Designing a minibinder against a Crp/Fnr family regulator

The starting design is a 64-residue minibinder with three helices, lying against a helical surface of a Crp/Fnr family transcriptional regulator from Flavobacteriaceae. All structures and binding outcomes described here come from computation, not measurement.

Target sequence: MQDVLNQKLEALKLKNSQAYQDFNEAFKQGFASKGEILEPSNSTCKYLYILQSGITKQFRDKEDGTEHIIWFNFAGDLVTAFRSFVERTPTNEGIKVIADCTYLKVPRDKCYQLVEMYHEVETFVREMLEIYLIQSEERVFFLQALTAKEKYSYLQKNMPYFIQDLPQKELAKFLGITRETLSRIRKYS

Starting binder sequence: MFAFLLRSSGSSRYIKVYEYMIEILEDIIRFLESVNSKNSKSFLAFFRSPLRRYRRYLKEEKKK

Predicted structure:
């Protein structure tokens, strides 16, 4: 993702240097420590984030006080509660930092202004949405069609940083298995 | 390519896949409709075609 994002940003710069400058200036640098909430559940999401380093999780709170993990995001990922971002309604999803992060953050209204102002920014956003669709197809298949063992094998082969960099508690919860079961899968993998 | 599209068998496991893909595509289209731009109409066609296709797949799976 990060290489593709950089390629699209370079293309934007070459096509319209003013659009690139305004786009770049709209994003503000930020930092968040492990445990911080970037977007609380039950709030209206007003930002888009680009992670530069660290790890976040998207989650929903369950009635029993535990978290249902939707996905994890790493450096180069775009992060937002997209339905809330678009609809301007409260989300049932939160975004929490699980390893210290640096990021770029842009307000929703600024994103809309830039798309209206510059055709080249609109093209950039469309291309990013095409990538988002392709990634979403892979994610949905992974989540809904694979068993825990198949998920682990898929991650090990295709996204090894999930296996390497996630805390074991978080990975076990994401796969829907106990830590003991995860330890056995790792040992015999 | 869309690996999910190659598995249009009668397996009920794909009902959830189709439902989530419909939601994602609806969100994308809603975003593009909400953007006040001069050229957004051509973007919608790229996303409307797969939306119709997943809606058809879901309808067919639910008949089984």
């Amino acid at each position: 993702m990060q290489d593709v994002l950089n390629q699209k940003l370079e293309a934007l710069k070459l096509k319209n240097s003013q659009a690139y400058q305004d786009f770049n200036e709209a994003f503000k640098q930020g930092f968040a420590s492990k445990g911080e909430i970037l977007e609380p559940s039950n709030s209206t999401c007003k930002y888009l984030y680009i992670l530069q380093s660290g790890i976040t999780k998207q989650f929903r709170d369950k009635e029993d006080g535990t978290e249902h993990i939707i996905w994890f995001n790493f450096a180069g990922d775009l992060v937002t509660a997209f339905r809330s971002f678009v609809e301007r309604t409260p989300t049932n999803e939160g975004i929490k930092v699980i390893a210290d992060c640096t990021y770029l953050k842009v307000p929703r209204d600024k994103c809309y202004q830039l798309v209206e102002m510059y055709h080249e920014v609109e093209t950039f956003v469309r291309e990013m949405l095409e990538i988002y669709l392709i990634q979403s197809e892979e994610r949905v298949f992974f989540l809904q069609a694979l068993t825990a063992k198949e998920k682990y094998s898929y991650l090990q082969k295709n996204m090894p940083y999930f296996i390497q960099d996630l805390p074991q508690k978080e990975l076990a919860k994401f796969l829907g298995i106990t830590r003991e079961t995860l330890s056995r899968i790792r040992k015999y993998s | 390519m869309f690996a999910f599209l190659l598995r249009s068998s009668g397996s009920s496991r794909y009902i959830k896949v189709y439902e989530y893909m419909i939601e994602i595509l609806e969100d994308i289209i809603r975003f593009l409709e909400s953007v006040n731009s001069k050229n957004s109409k051509s973007f919608l066609a790229f996303f409307r075609s797969p939306l119709r296709r997943y809606r058809r797949y879901l309808k067919e799976e639910k008949k089984k």

Residues numbered up to 64 are the binder's here, and higher numbers are the target's. The binder's second helix supplies most of the interface. V17, Y20, M21, I24, L25 and I28 follow the target from Q144 to L129, and F31 sits among F82, V86, Y112, V125 and L129. Alongside, E23 and D27 form salt bridges with target R83, and R30 forms one with E87. The third helix lays F43, F46 and F47 along the target between E122 and L133, while the first reaches E137 through F2.

Each candidate is made from the baseline, the best design so far, and compared with it.

1. The first candidate is R13E/I28L/V35M. Loop residue R13 grazes target Q144 and A145, I28 lies against L129 and Y132, and loop residue V35 meets Y112 and V115. Predicted affinity falls, and the baseline stays. L28 additionally reaches L133 and M35 reaches V125, but elsewhere Y14, I24 and D27 each lose an aromatic partner on the target. Longer reach may come at the expense of the neighbours' fit, although no single substitution can be blamed.

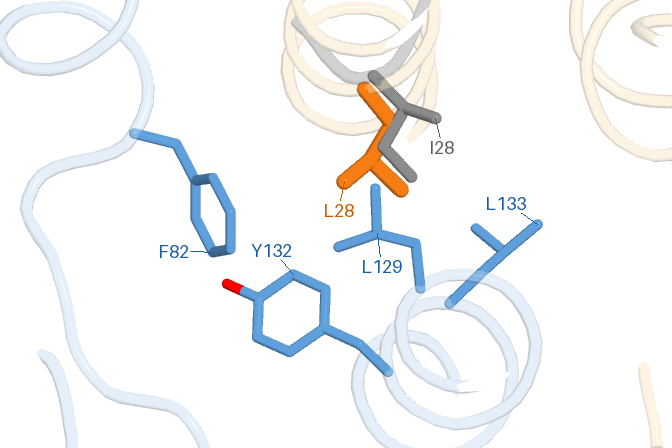
I28L beside target F82, L129, Y132 and L133, with the old side chain gray, the new one orange and the target's residues blue. These views use one predicted model apiece and draw its polar contacts as dashes; some don't hold up in repeat predictions, and the text doesn't count them.

2. In I24Q/R30H/F47K, I24 starts against target Y132 and S136, R30 touches V86 and pairs with E87, and F47 covers L129, E130 and L133. The result is a large predicted loss, and the model cannot place the binder reliably. Making two hydrophobic contact residues polar while removing a salt-bridging arginine plausibly takes away too much at once.

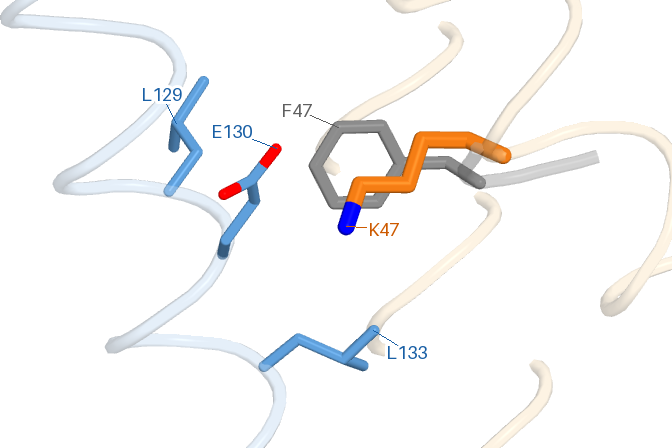
F47K near target L129, E130 and L133, with the variant laid onto the earlier design's pose.

3. S37T alters the loop between the second and third helices, where serine hydrogen-bonds to target E122. Computed binding goes up, and this becomes the baseline. T37 keeps the hydrogen bond and also rests against E116 and E122. Threonine's extra methyl group probably adds contact while leaving the hydroxyl free to do the same job.

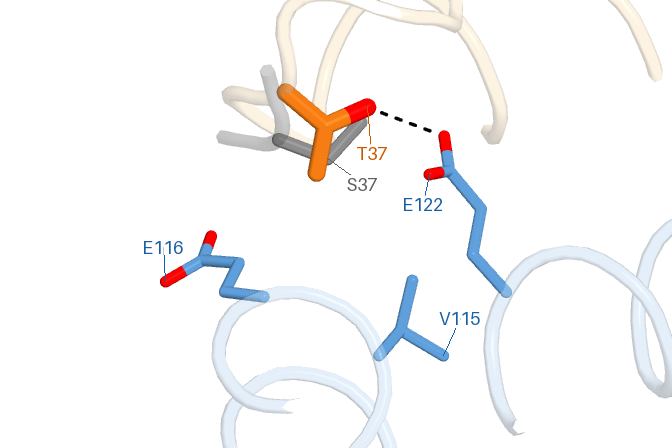
S37T with target V115, E116 and E122.

4. V17F replaces a valine near the start of the second helix, which touches target V140 and Q144. By the model, this candidate is far less likely to bind, and no dependable complex emerges. With only one substitution involved, the likely explanation is that a phenyl ring is too bulky for the space valine occupies.

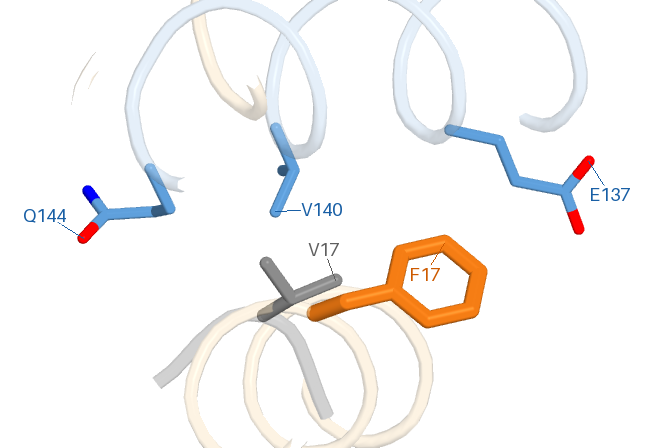
V17F near target E137, V140 and Q144, with the variant superimposed on the earlier design's pose.

5. S40L changes a third-helix serine that only brushes target E122. Predicted affinity is essentially unchanged, so the baseline is retained. L40 finds no consistent partner, though its neighbour N39 gains a hydrogen bond to E122. Added hydrophobic bulk seems to offer little when it has nothing to lie against.

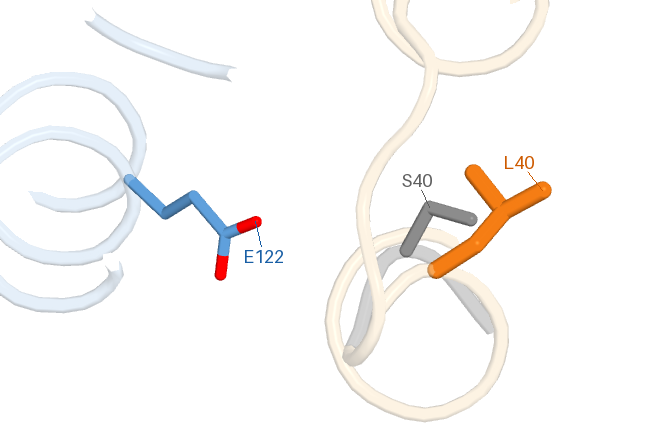
S40L and target E122.

6. Next comes I28Y/V35L/T37H. I28 contacts target L129 and Y132, V35 contacts Y112 and V115, and T37 holds its hydrogen bond to E122. Computed binding drops sharply, and the binder's position becomes uncertain. All three side chains grow, so crowding is a reasonable guess, especially for a tyrosine in the middle of the interface. Histidine also removes the hydroxyl at position 37.

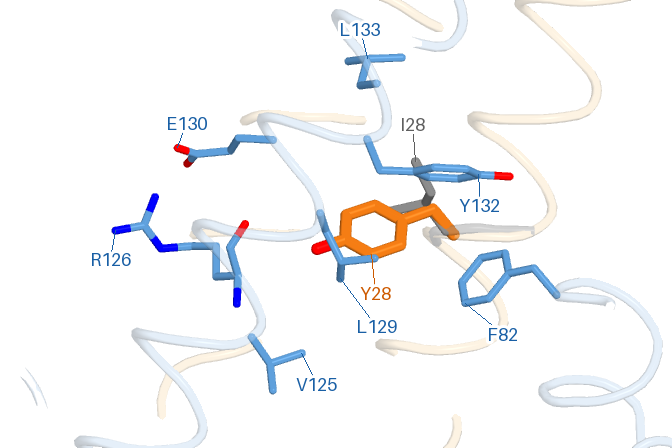
I28Y laid onto the earlier design's pose, among target F82, V125, R126, L129, E130, Y132 and L133.

7. F2V/V35I/N39R touches three regions. In the current baseline, F2 lies against target E137, E138 and F141, V35 against Y112 and V115, and N39 just reaches H119 and E122. This is a predicted gain, and all three substitutions are carried forward. V2 and I35 keep their predecessors' partners, R39 makes fuller contact with H119 and E122, and the backbone of S40 now hydrogen-bonds to E122. A long, positive side chain should suit the surroundings of that glutamate, but the credit belongs to the set.

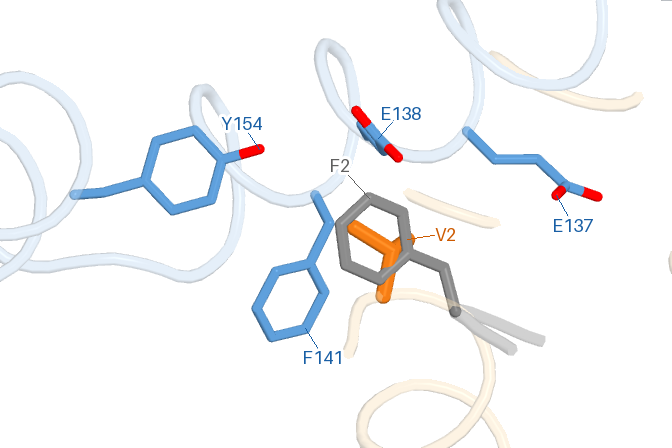
F2V with target E137, E138, F141 and Y154.

8. F46R/Y54K alters two aromatic residues of the third helix. F46 rests against target E130, and Y54 hydrogen-bonds to E137. Predicted affinity is much lower. Both new residues form salt bridges with those same glutamates, but R46 also comes close to the positive R126, and the I35 contact with Y112 and the S40 hydrogen bond disappear. The new charge pairs apparently fail to repay the loss of aromatic surface and the nearby repulsion.

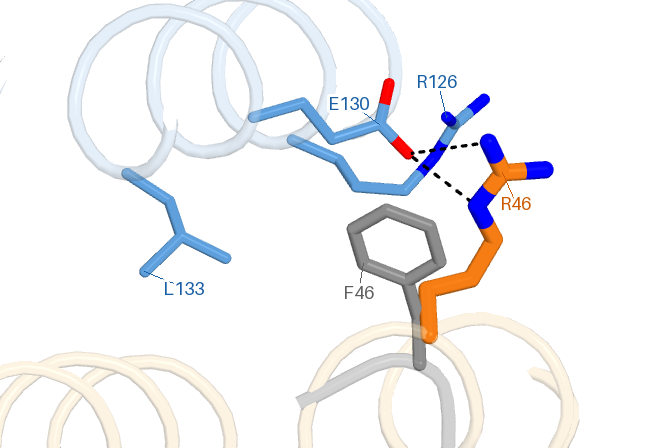
F46R with target R126, E130 and L133.

9. In L5F/F47Y, the original L5 of the first helix touches target F141, while F47 spans L129, E130 and L133. The model rates the candidate much less likely to bind and gives it no trustworthy placement. Tyrosine may push a hydroxyl into a largely nonpolar contact, or the larger ring at position 5 may fit poorly. This pairing cannot distinguish the two.

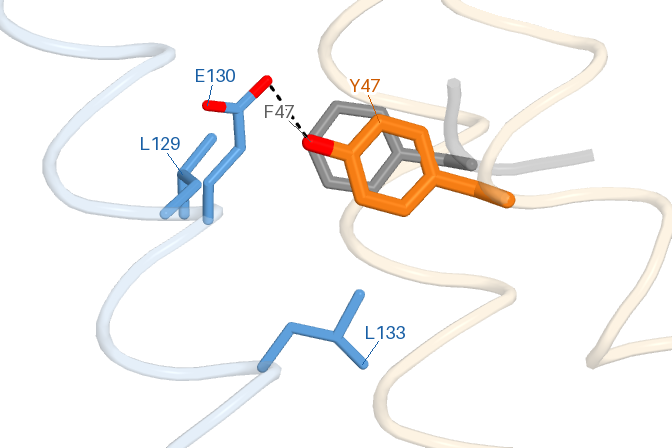
F47Y beside target L129, E130 and L133.

10. R13K/E23P replaces two residues with polar contacts. R13 now touches target A145 and hydrogen-bonds to its backbone, and E23 in the second helix forms a salt bridge with R83. Predicted affinity rises, making this the new baseline. Neither K13 nor P23 keeps a regular contact. Instead, L6 meets E137 and R7 forms a salt bridge with it, while V2 leaves E137 and V17 leaves Q144. Proline usually disturbs a helix, so a small rearrangement that favors the first helix is conceivable, but the contacts at the substituted positions do not explain the gain.

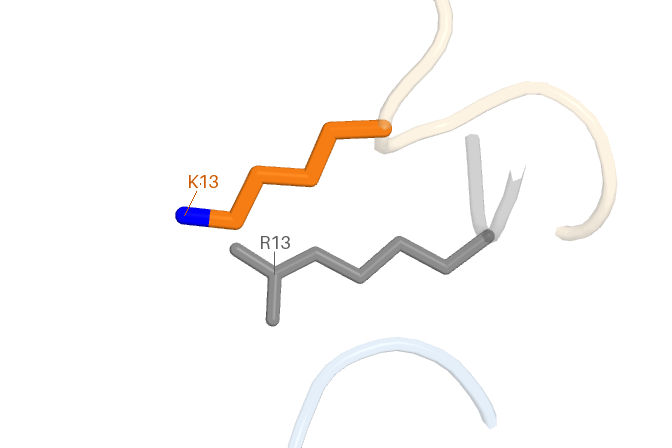
R13K, with the old binder laid onto the new pose and no target residue close enough to be drawn.

11. I24V/S40L shortens the isoleucine against target Y132 and S136 and replaces the serine whose backbone bonds to E122. Computed binding goes down steeply. V24 retains both partners, and L40 touches E122 without the hydrogen bond. In the first helix, V2 and L5 lose F141 and L6 loses E137. S40L alone was neutral in candidate 5, which casts suspicion on the smaller residue at 24, although S40 had no such bond to lose at that stage.

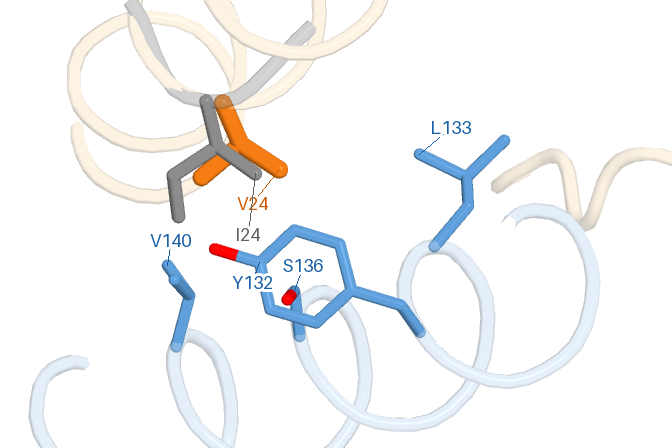
I24V with target Y132, L133, S136 and V140.

12. A3L/L5E/F46Y starts from an A3 that skims target E137, an L5 against F141 and an F46 against E130. The outcome is a predicted loss, and the baseline stands. L3 reaches E137 and E138, and Y46 keeps E130, but E5 hardly meets F141. Contacts from V2 to E138, Y14 to A145 and Y20 to Q144 also go. The changes in the first helix may unsettle this end of the interface.

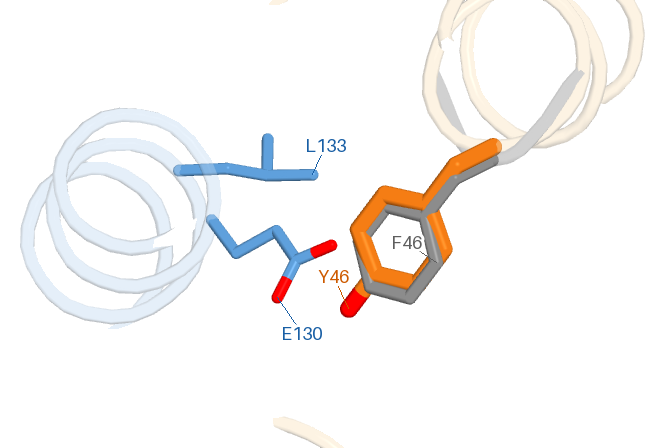
F46Y next to target E130 and L133.

13. Y20Q/F46Y changes the second-helix tyrosine that lies along target V140 and Q144, together with the phenylalanine at E130. Predicted affinity holds about level, and neither substitution is adopted. Both new residues keep the old partners. Position 20 apparently does not need a ring, and position 46 accepts an added hydroxyl, which makes F46Y an unlikely sole cause of the previous loss.

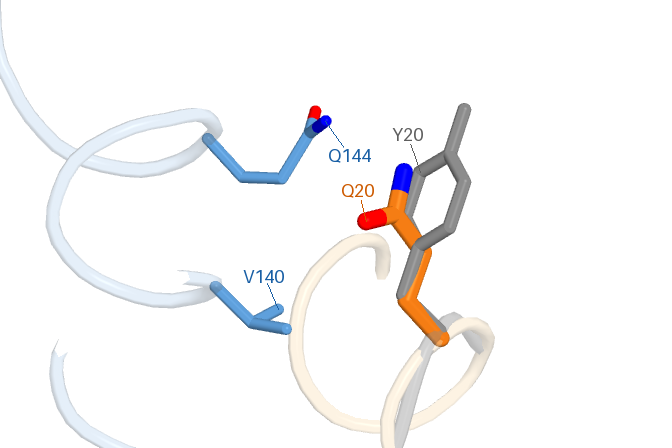
Y20Q alongside target V140 and Q144.

14. In V17F/F43D/R48K, V17 touches target V140, F43 lies against E122 and R126, and R48 has no lasting contact. There is a large predicted loss, with no reliable arrangement of the two proteins. V17F did comparable damage alone in candidate 4, so this result says little about the other two substitutions.

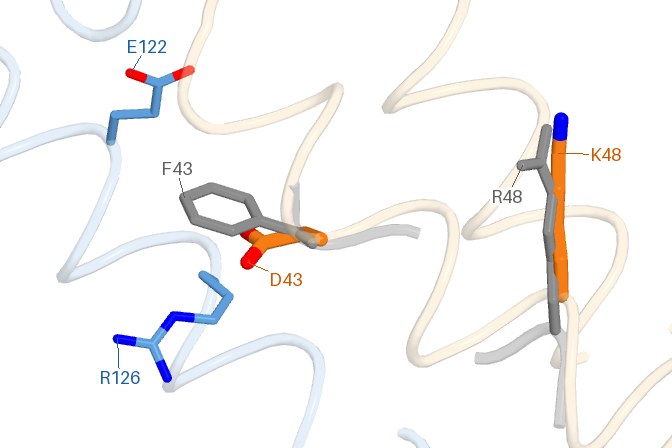
F43D and R48K, with the variant laid onto the earlier design's pose and target E122 and R126 drawn.

15. L5E/Y20Q combines changes to the leucine at target F141 and the tyrosine at V140 and Q144. By the model, the candidate is about as likely to bind as the baseline, which remains in place. Q20 keeps both partners, while E5 no longer engages the target. I28 and F46 pick up L133, and a few contacts slip elsewhere, including I24 with Y132. The L5 contact thus looks dispensable. That leaves A3L, or its combination with the others, as the likelier trouble in candidate 12.

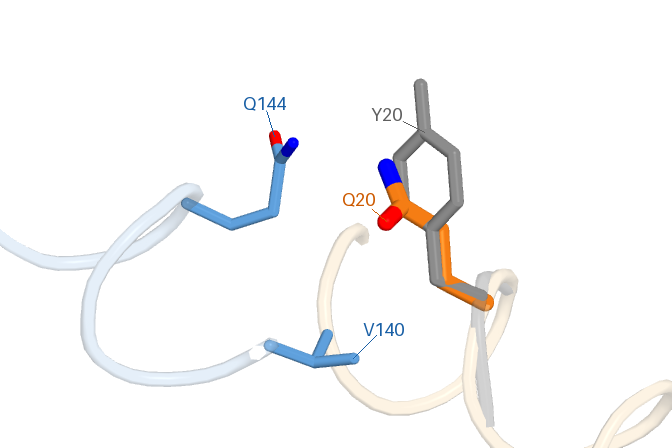
Y20Q with target V140 and Q144.

16. L6D/F31L replaces the leucine against target E137 and the phenylalanine surrounded by F82, V86, Y112, V125 and L129. Predicted affinity falls a long way. D6 makes no stable contact, and the neighbouring salt bridge from R7 to E137 is lost. L31 keeps its surroundings except for V125. An aspartate near the target's acidic E137 and E138 could be repelled, and leucine may fill the hydrophobic pocket less well.

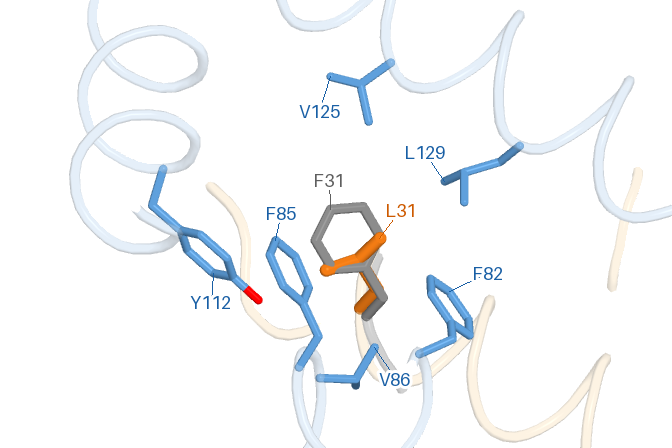
F31L among target F82, F85, V86, Y112, V125 and L129.

17. Y20Q/F31M again changes the tyrosine at target V140 and Q144, now with the phenylalanine in the pocket between F82 and L129. Computed binding stays about the same, and the baseline is kept. Q20 retains its partners, M31 loses only V125, and I28 gains F82 and L133. Since L31 also lost V125, that contact alone hardly explains candidate 16. L6D may be responsible there, or flexible methionine may fit the pocket better than branched leucine.

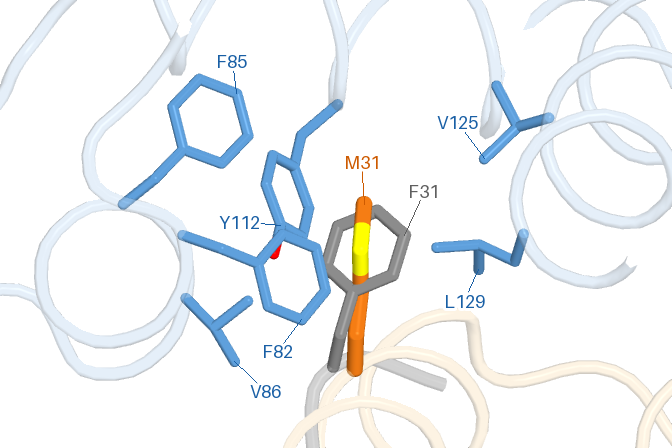
F31M among target F82, F85, V86, Y112, V125 and L129.

18. F43D is made alone, at the third-helix ring that rests against target E122 and R126. Predicted affinity is far lower, and the model no longer settles on a complex. Aspartate might in principle pair with R126, but it removes a broad nonpolar surface and brings negative charge near E122. Those costs probably dominate.

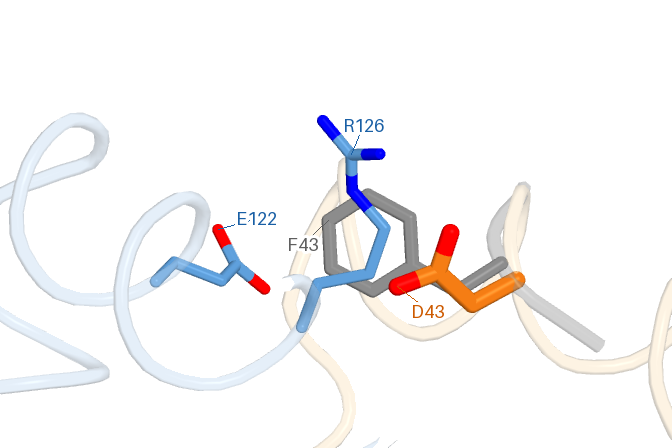
F43D near target E122 and R126, with the variant superimposed on the earlier design's pose.

The best design overall is candidate 10, which carries F2V/R13K/E23P/V35I/S37T/N39R relative to the start. Its predicted affinity is much higher than the starting design's, and its interface is modelled with confidence.

Final binder sequence: MVAFLLRSSGSSKYIKVYEYMIPILEDIIRFLESINTKRSKSFLAFFRSPLRRYRRYLKEEKKK

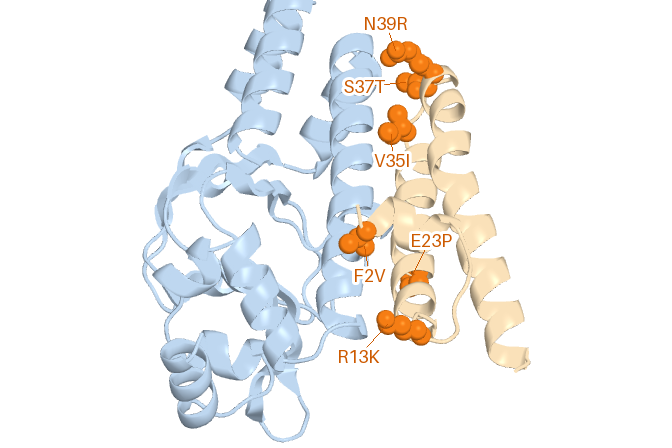
The whole final complex, with the target pale blue, the binder pale orange and the side chains that differ from the start shown as orange spheres.

The predictions favor a binder that keeps a closely fitting hydrophobic face along the target from V125 to V140. That means a small side chain such as valine at binder position 17, and phenylalanine, or possibly methionine, in the pocket at 31. Isoleucines at 24 and 28 and phenylalanine at 47 are worth keeping, although their replacements were tested only in combination. Position 43 favors its phenylalanine, while 46 accepts either phenylalanine or tyrosine. Positions 5 and 20 can take polar residues.

Around this core, the predictions favor polar groups directed at the target's glutamates. The clearest case is threonine at 37, which hydrogen-bonds to E122. The best design also places R39 near E122, R7 and Y54 at E137, and R30 at E87, with D27 paired to R83. The things to avoid are a bulky ring at 17, aspartate at 43 and probably at 6, and exchanging aromatic or hydrophobic contact residues for charged ones simply because an opposite charge lies nearby.